The surface covered by the binder lay mainly on the helices of a bacterial HEPN domain-containing protein, where small and nonpolar side chains were bordered by charged and aromatic ones. The binder was a helical minibinder of 70 residues. All structures and binding effects described here were computed, and none was measured.

Target sequence: MLTVSNGKPSQVVLRRATSTAYYALFHTLAACGANLLIGGTKSTRSNEAWRQVYRALEHGFAKNTCRNGEIISKFPKGIEDFANMFVAMQEKRHKADYDPTVSFSKSAVRQDINAAEEAMRAFEVEHRRDRCAFAAYVLFKNRN

Starting binder sequence: SEEIEEEVDELLDQIDRIFENPLDPEADEEFKAKNYFNGKATIRLARAILESDPEEFLEKVKGFLKPLLQ

Backbone model:
């Protein structure tokens, strides 16, 4: 239930906003993978193949790969910052969805939304070759 | 009012359902009309959830979700 009581949003609203901000990062990454691996234009791709890659992104696997600082630090700053934000926001989303003892504040959630949006912007301006390598890293098991 | 709050709750539940729907912002107009959802729209939705009063929330979110709802 959305309530704006006494000028403060309820915990339900704060938790939903937090979870939604995480999904913005998740969908940015999934679209990146699908667009760069399959193709971003109708004339050069199958929509079904694009959707298959889009759906390949898994919350847990992506978190684990993004959390590997040794590998992530080798990417450009905008990608490294995105990976760090993805991990941080997924942890906050998990608390928002499953931990009733955690309290969220409006100012902290607003700051998180702003930071997530900036991370998305910084990610999207990095070179496509680097974004493609990052997408492959977070989507597919390393077969080394 | 209670009626508005119930409608908001229903919309929030619908948002949860569509997060797993793979949408492509570069698809043609027919695909977009049925399947549109992306990171930019999602971050705007997060801000609307946080900052809007209930009536403003309903108007903004219904506009975002209308082409996505099945």

At the start, binder helix 1 lay against target Arg16, Thr20 and Tyr23, and the following loop reached target Tyr54 and Arg55. Helix 2 covered the target patch around Thr20, Ala21 and Ile113. Each candidate carried one replacement in the best design so far and was compared with that design.

The candidate with F19L, in helix 1, was predicted to bind more tightly than the start. Leucine kept the phenylalanine's contacts with target Thr20 and Tyr23 and added a backbone hydrogen bond to target His27. The smaller side chain may have let the helix settle closer. F19L was carried forward.

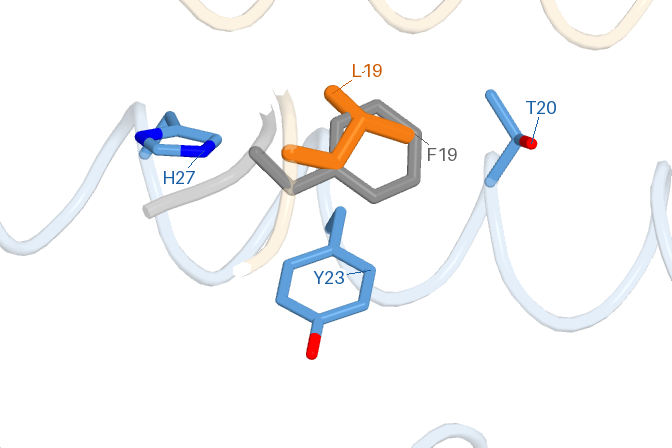
F19L is shown with the old side chain in gray, the new one in orange, and target Thr20, Tyr23 and His27 in blue. Here and below, any dashes link polar atoms that lie close in one sampled model; only those that persist from model to model count as bonds in the text.

D9S, also in helix 1, left predicted binding about the same and was not kept. The aspartate had only grazed target Arg16, and serine made no lasting contact, suggesting that this charge contributed little.

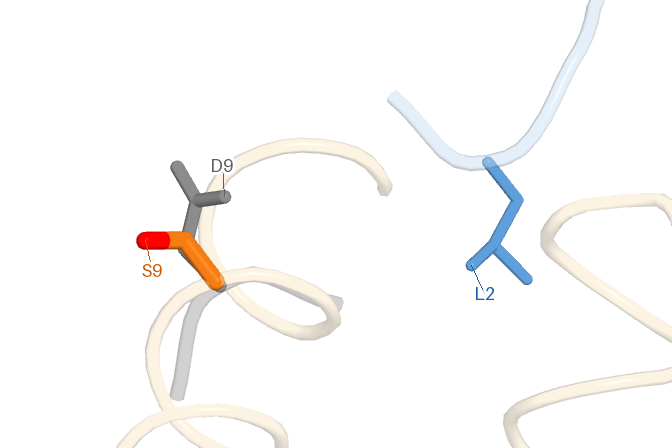
D9S is shown with target Leu2.

With L12E, the candidate underperformed in silico and was discarded. Leu12 of binder helix 1 had rested against target Arg16 and formed a backbone hydrogen bond to it, whereas glutamate held no stable contact. The binder shifted, losing the salt bridge from its Asp13 to target Arg16 and the contact of its Leu19 with target Thr20. Nonpolar packing against the arginine apparently mattered more here than an opposite charge.

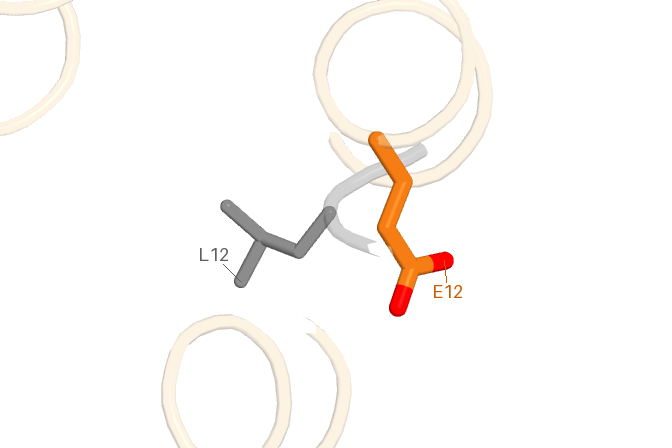
L12E is shown with the old binder laid onto the new pose.

D16W made no appreciable difference in silico and was set aside. In helix 1, the aspartate's packing and salt bridge with target Arg16 gave way to glancing contacts with target Arg16, Ser19, Tyr23 and Asp97. Either the salt bridge was dispensable or the broad ring made up for it.

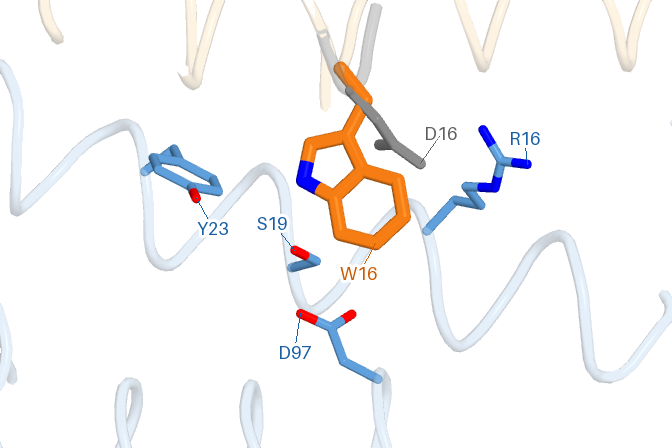
D16W is shown with target Arg16, Ser19, Tyr23 and Asp97.

The helix 2 replacement A46L gave a candidate predicted to bind more weakly, so alanine stayed. The alanine had sat against target Thr20, Ala21 and Ile113, and leucine also reached target Ala17, but the binder moved. Binder Leu19 and Thr42 left target Thr20, and Thr42 also left target Tyr23. New contacts from binder Asp9 to target Arg16 and from binder Leu19 to target His27 evidently did not compensate. Leucine was probably too bulky for so close an approach.

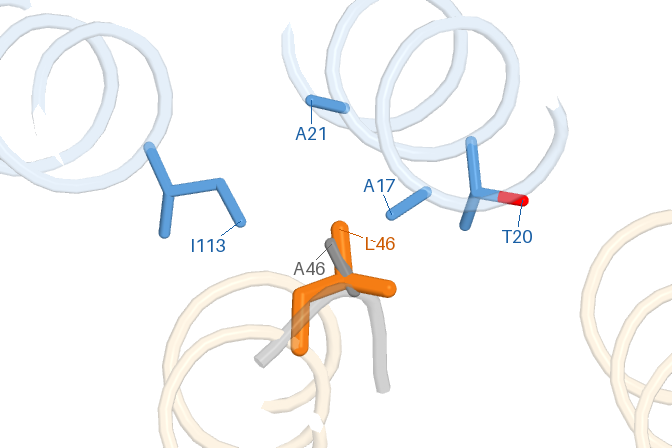
A46L is shown with target Ala17, Thr20, Ala21 and Ile113.

Predicted binding was essentially unchanged by N35D, which was not retained. This loop asparagine had brushed target Trp50 and aspartate made no persistent contact, so there seemed to be little to lose.

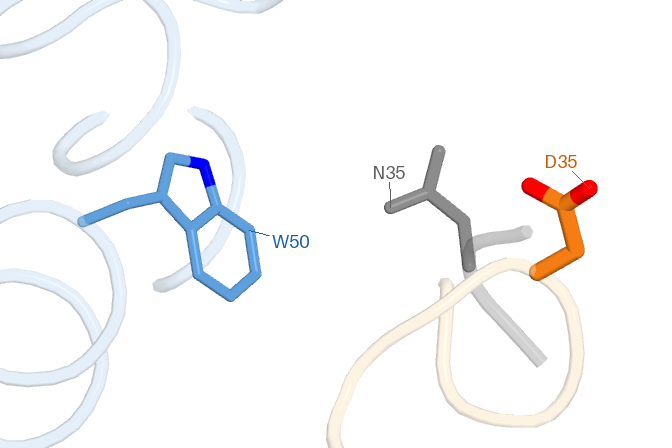
N35D is shown with target Trp50.

F57L, in helix 3, outperformed the best design so far by a wide margin in silico and was adopted. Phenylalanine had made no regular contact with the target, while leucine met target Leu2. Binder Asp9 gained packing with target Met1 and a hydrogen bond to the backbone of target Leu2, and binder Pro22 gained a backbone hydrogen bond to target Arg55, although binder Leu19 lost target Thr20. These scattered changes suggested that the smaller residue helped partly by adjusting how the binder's helices fitted together.

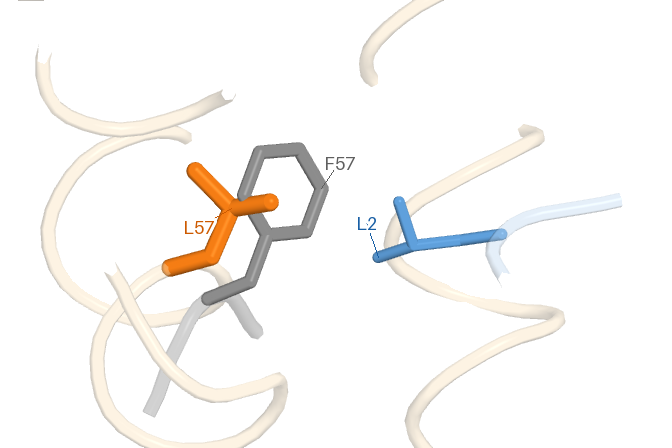
F57L is shown with target Leu2.

The E51Q candidate was predicted to bind about as tightly as before and was not kept. The helix 2 glutamate had formed salt bridges with target Lys106 and Arg110, whereas glutamine only skimmed Arg110. Water competes for exposed charges, which may explain why the loss cost so little.

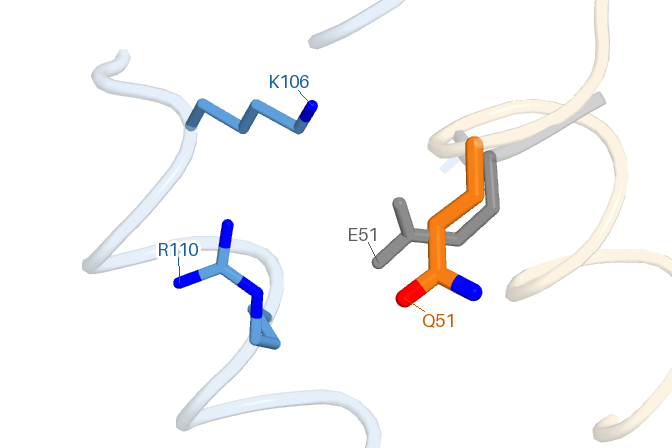
E51Q is shown with target Lys106 and Arg110.

I43M, in helix 2, was neutral in silico, and isoleucine remained. Methionine preserved the contacts with target Ala21, Ala24, Glu117 and Met120 but exchanged target Ile113 for Ala116. Binder Ala46 also lost target Ile113, while binder Leu23 gained a backbone hydrogen bond to target Arg55 and binder Lys40 a salt bridge with target Glu124. Gains and losses may have balanced.

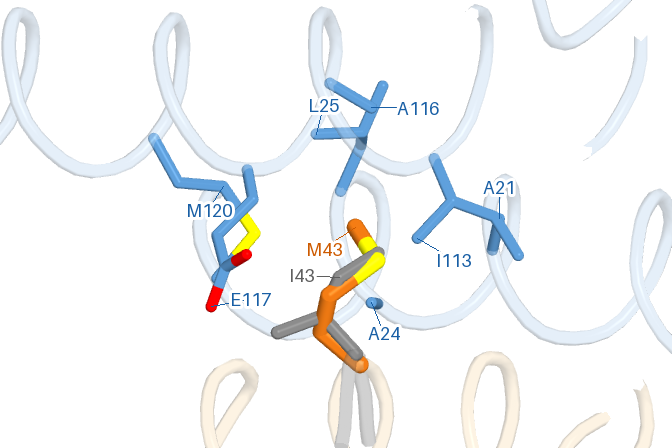
I43M is shown with target residues including Ala21, Ala24, Ile113, Ala116 and Met120.

E5R had little effect on predicted binding and was dropped. Both side chains at this helix 1 position made only faint contact with target Leu2, which offered no charge to pair with. A backbone hydrogen bond gained between binder Leu12 and target Arg16 brought no evident benefit.

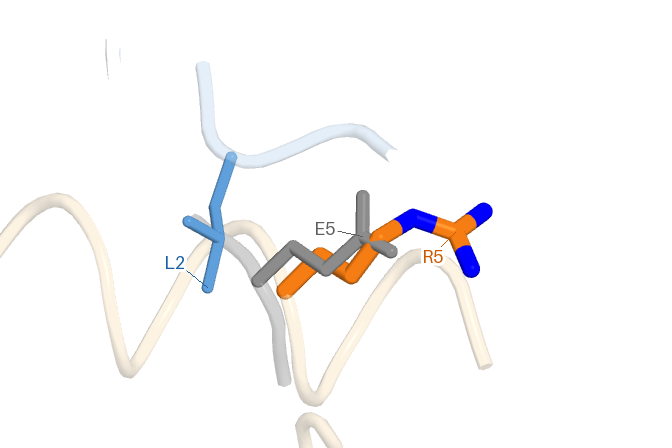
E5R is shown with target Leu2.

With I43W, the candidate roughly matched the best design so far in silico and was not adopted. Tryptophan kept target Ile113, Glu117 and Met120 and hydrogen-bonded to the Ile113 backbone, but gave up target Ala21 and Ala24. Binder Tyr36 reached target Trp50, while binder Arg47 lost target Ile113 and Asn114, and binder Asp9 lost its packing with target Leu2. The site appeared to accept bulk without rewarding it.

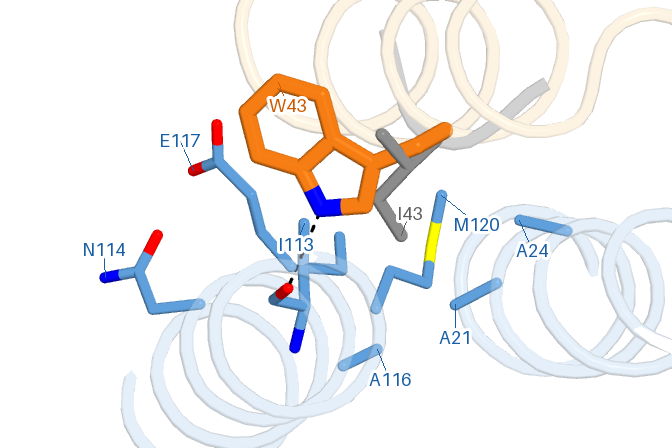
I43W is shown with target residues including Ala21, Ala24, Ile113, Glu117 and Met120.

The loop replacement Y36P yielded a candidate predicted to bind more tightly, and it was carried forward. Tyrosine had found no consistent partner, whereas proline lay against target Trp50. Binder Asp24 also gained packing and a salt bridge with target Arg55. Proline fits well against aromatic rings and restricts the backbone, and either property could have helped.

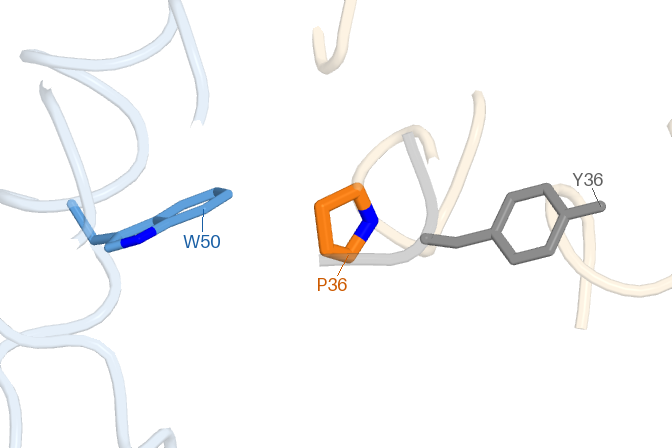
Y36P is shown with target Trp50.

E5I left the computed binding about level and was not retained. Glutamate had lightly touched target Leu2 and Val4, and isoleucine made firmer contact with Leu2, but binder Leu23 lost its packing with target Arg55. Together with E5R, this suggested a position largely indifferent to side-chain chemistry.

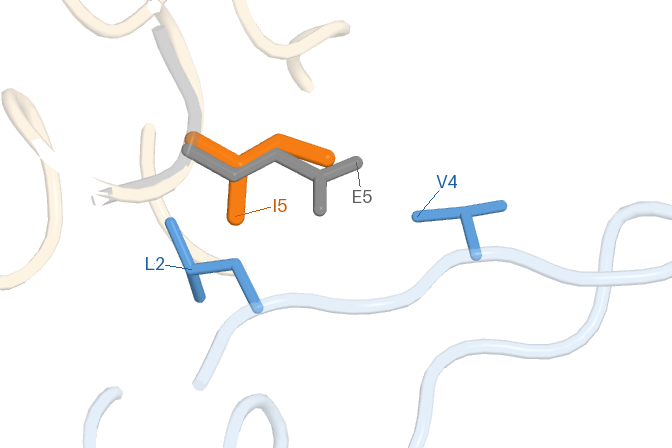
E5I is shown with target Leu2 and Val4.

F37P outperformed the best design so far in silico and was kept. The loop phenylalanine had leaned on target His27 and Tyr54. Proline retained the His27 contact and formed a backbone hydrogen bond to Tyr54. Binder Pro36 now met target Tyr54 and binder Thr42 met target Thr20, though packing between binder Leu23 and target Arg55 was lost. The adjacent prolines plausibly held the loop in a shape suited to this aromatic surface.

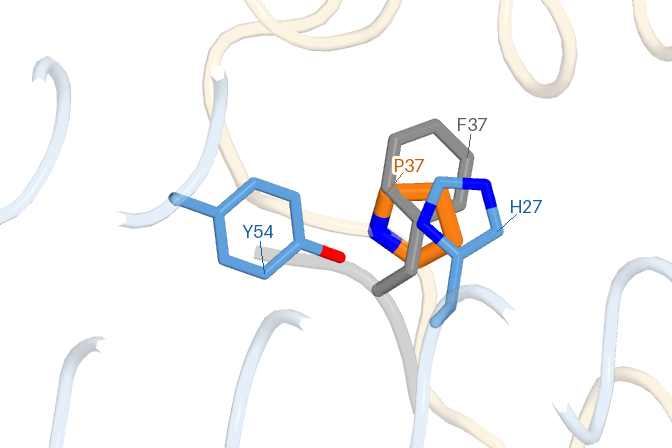
F37P is shown with target His27 and Tyr54.

The P22D candidate was predicted to bind more weakly and was rejected. Aspartate kept this loop position's backbone hydrogen bond to target Arg55 and added a salt bridge to it. However, the proline's packing against target His27 and Tyr54 disappeared, as did the hydrogen bond from binder Asn21 to target Arg55. The charge pair seemed a poor substitute for the ring's fit and rigidity.

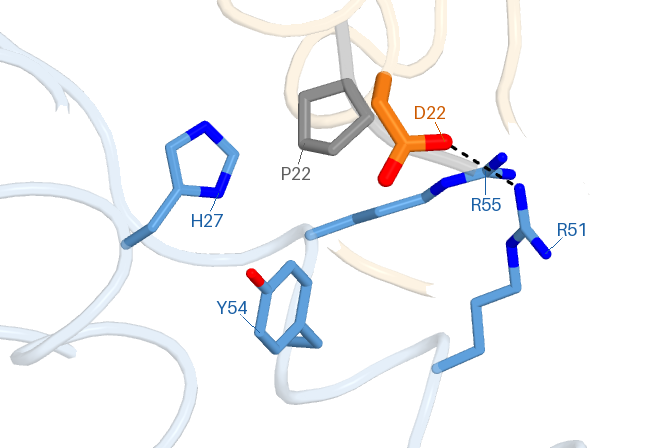
P22D is shown with target His27, Arg51, Tyr54 and Arg55.

R47A, in helix 2, scarcely altered predicted binding and was not kept. Arginine had lain across target Ile113, hydrogen-bonded to target Asn114 and paired with target Glu117, while alanine only grazed Ile113. Elsewhere, binder Pro37 gained packing with target Tyr54, and binder Leu12 lost its backbone hydrogen bond to target Arg16. The contacts did not readily explain this tolerance.

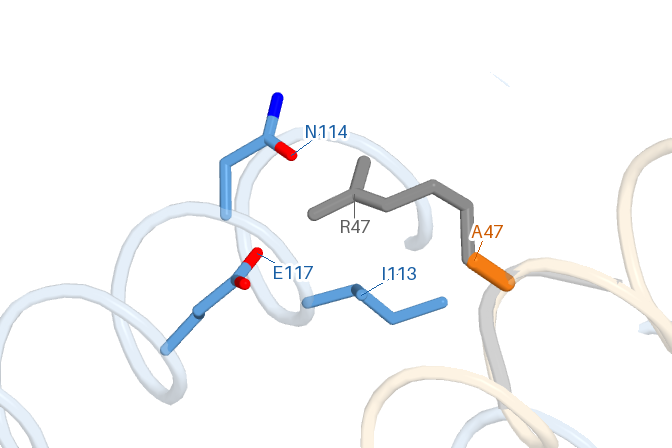
R47A is shown with target Ile113, Asn114 and Glu117.

In silico, E20I performed on a par with the best design so far and was set aside. Both side chains at this helix 1 position rested against target Tyr23, so isoleucine found no new partner. The backbone hydrogen bond from binder Leu12 to target Arg16 was again lost without apparent cost.

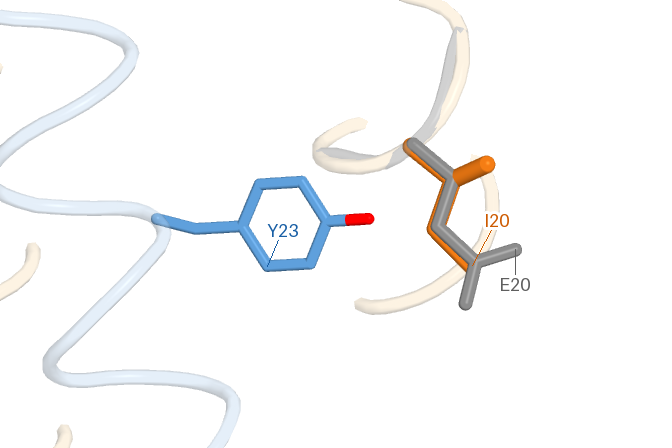
E20I is shown with target Tyr23.

L12E, now made in the design carrying F19L+Y36P+F37P+F57L, underperformed severely in silico and was discarded. Glutamate again failed to keep the leucine's contacts with target Arg16, and the binder changed position. Binder Asp13 lost its salt bridge with that arginine, and binder Pro22 lost its packing with target His27 and its backbone hydrogen bond to target Arg55. Because other candidates had tolerated losing the Leu12 backbone hydrogen bond, the likelier cause was the exchange of a nonpolar side chain for a charged one.

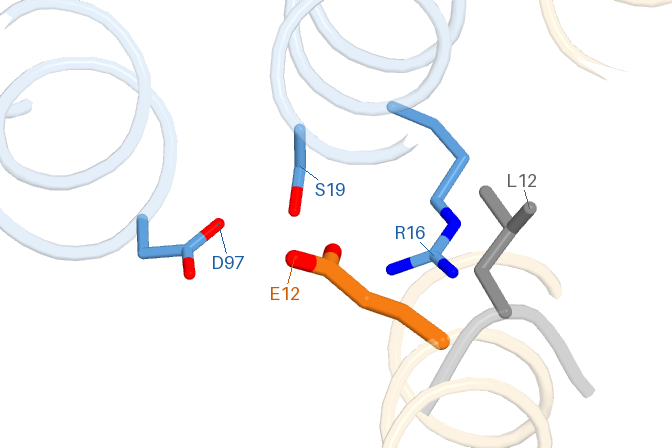
L12E is shown with target Arg16, Ser19 and Asp97, the old binder laid onto the new pose.

I43N produced no clear change in predicted binding and was not adopted. Asparagine stayed against target Ala24 and Met120 and hydrogen-bonded to the backbone of target Ile113, perhaps offsetting the lost packing with target Ala21, Ile113 and Glu117. As with methionine and tryptophan, the position appeared permissive despite its place within the interface.

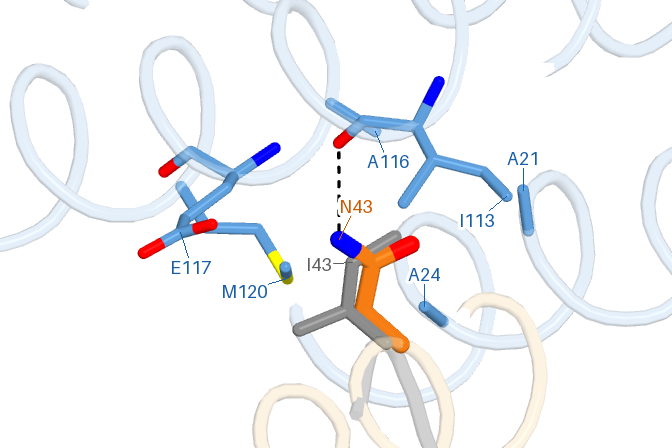
I43N is shown with target Ala21, Ala24, Ile113, Ala116, Glu117 and Met120.

The best design overall carried F19L+Y36P+F37P+F57L. It was predicted to bind far more tightly than the start, and its interface was modelled with confidence.

Final binder sequence: SEEIEEEVDELLDQIDRILENPLDPEADEEFKAKNPPNGKATIRLARAILESDPEELLEKVKGFLKPLLQ

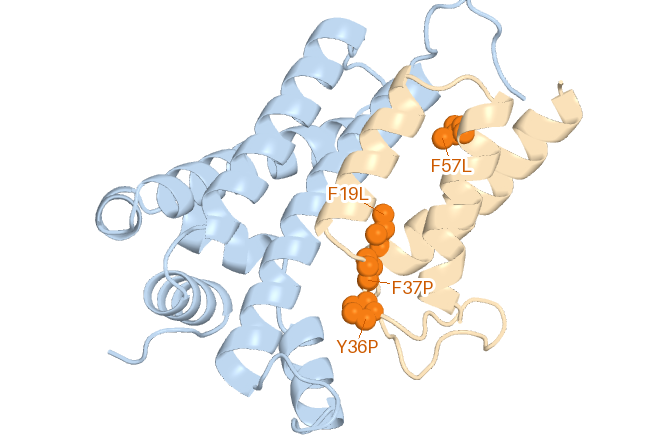
The whole final complex is shown with the target in pale blue, the binder in pale orange and the side chains that differ from the start as orange spheres.

Against this target, the predictions favored compact nonpolar side chains at a few binder positions. These were leucine at 12 against target Arg16, leucine at 19 beside target Tyr23 and His27, leucine at 57 in helix 3, and a residue as small as alanine at 46, facing target Thr20, Ala21 and Ile113. In the loop, they favored prolines at 22, 36 and 37 against the aromatic surface of target His27, Trp50 and Tyr54. Binder position 43 accepted varied side chains, and the salt bridges from binder positions 16, 47 and 51 could each be given up singly. The changes to avoid were added bulk at 46 and an acidic residue at 12 or 22, even with a target arginine close by.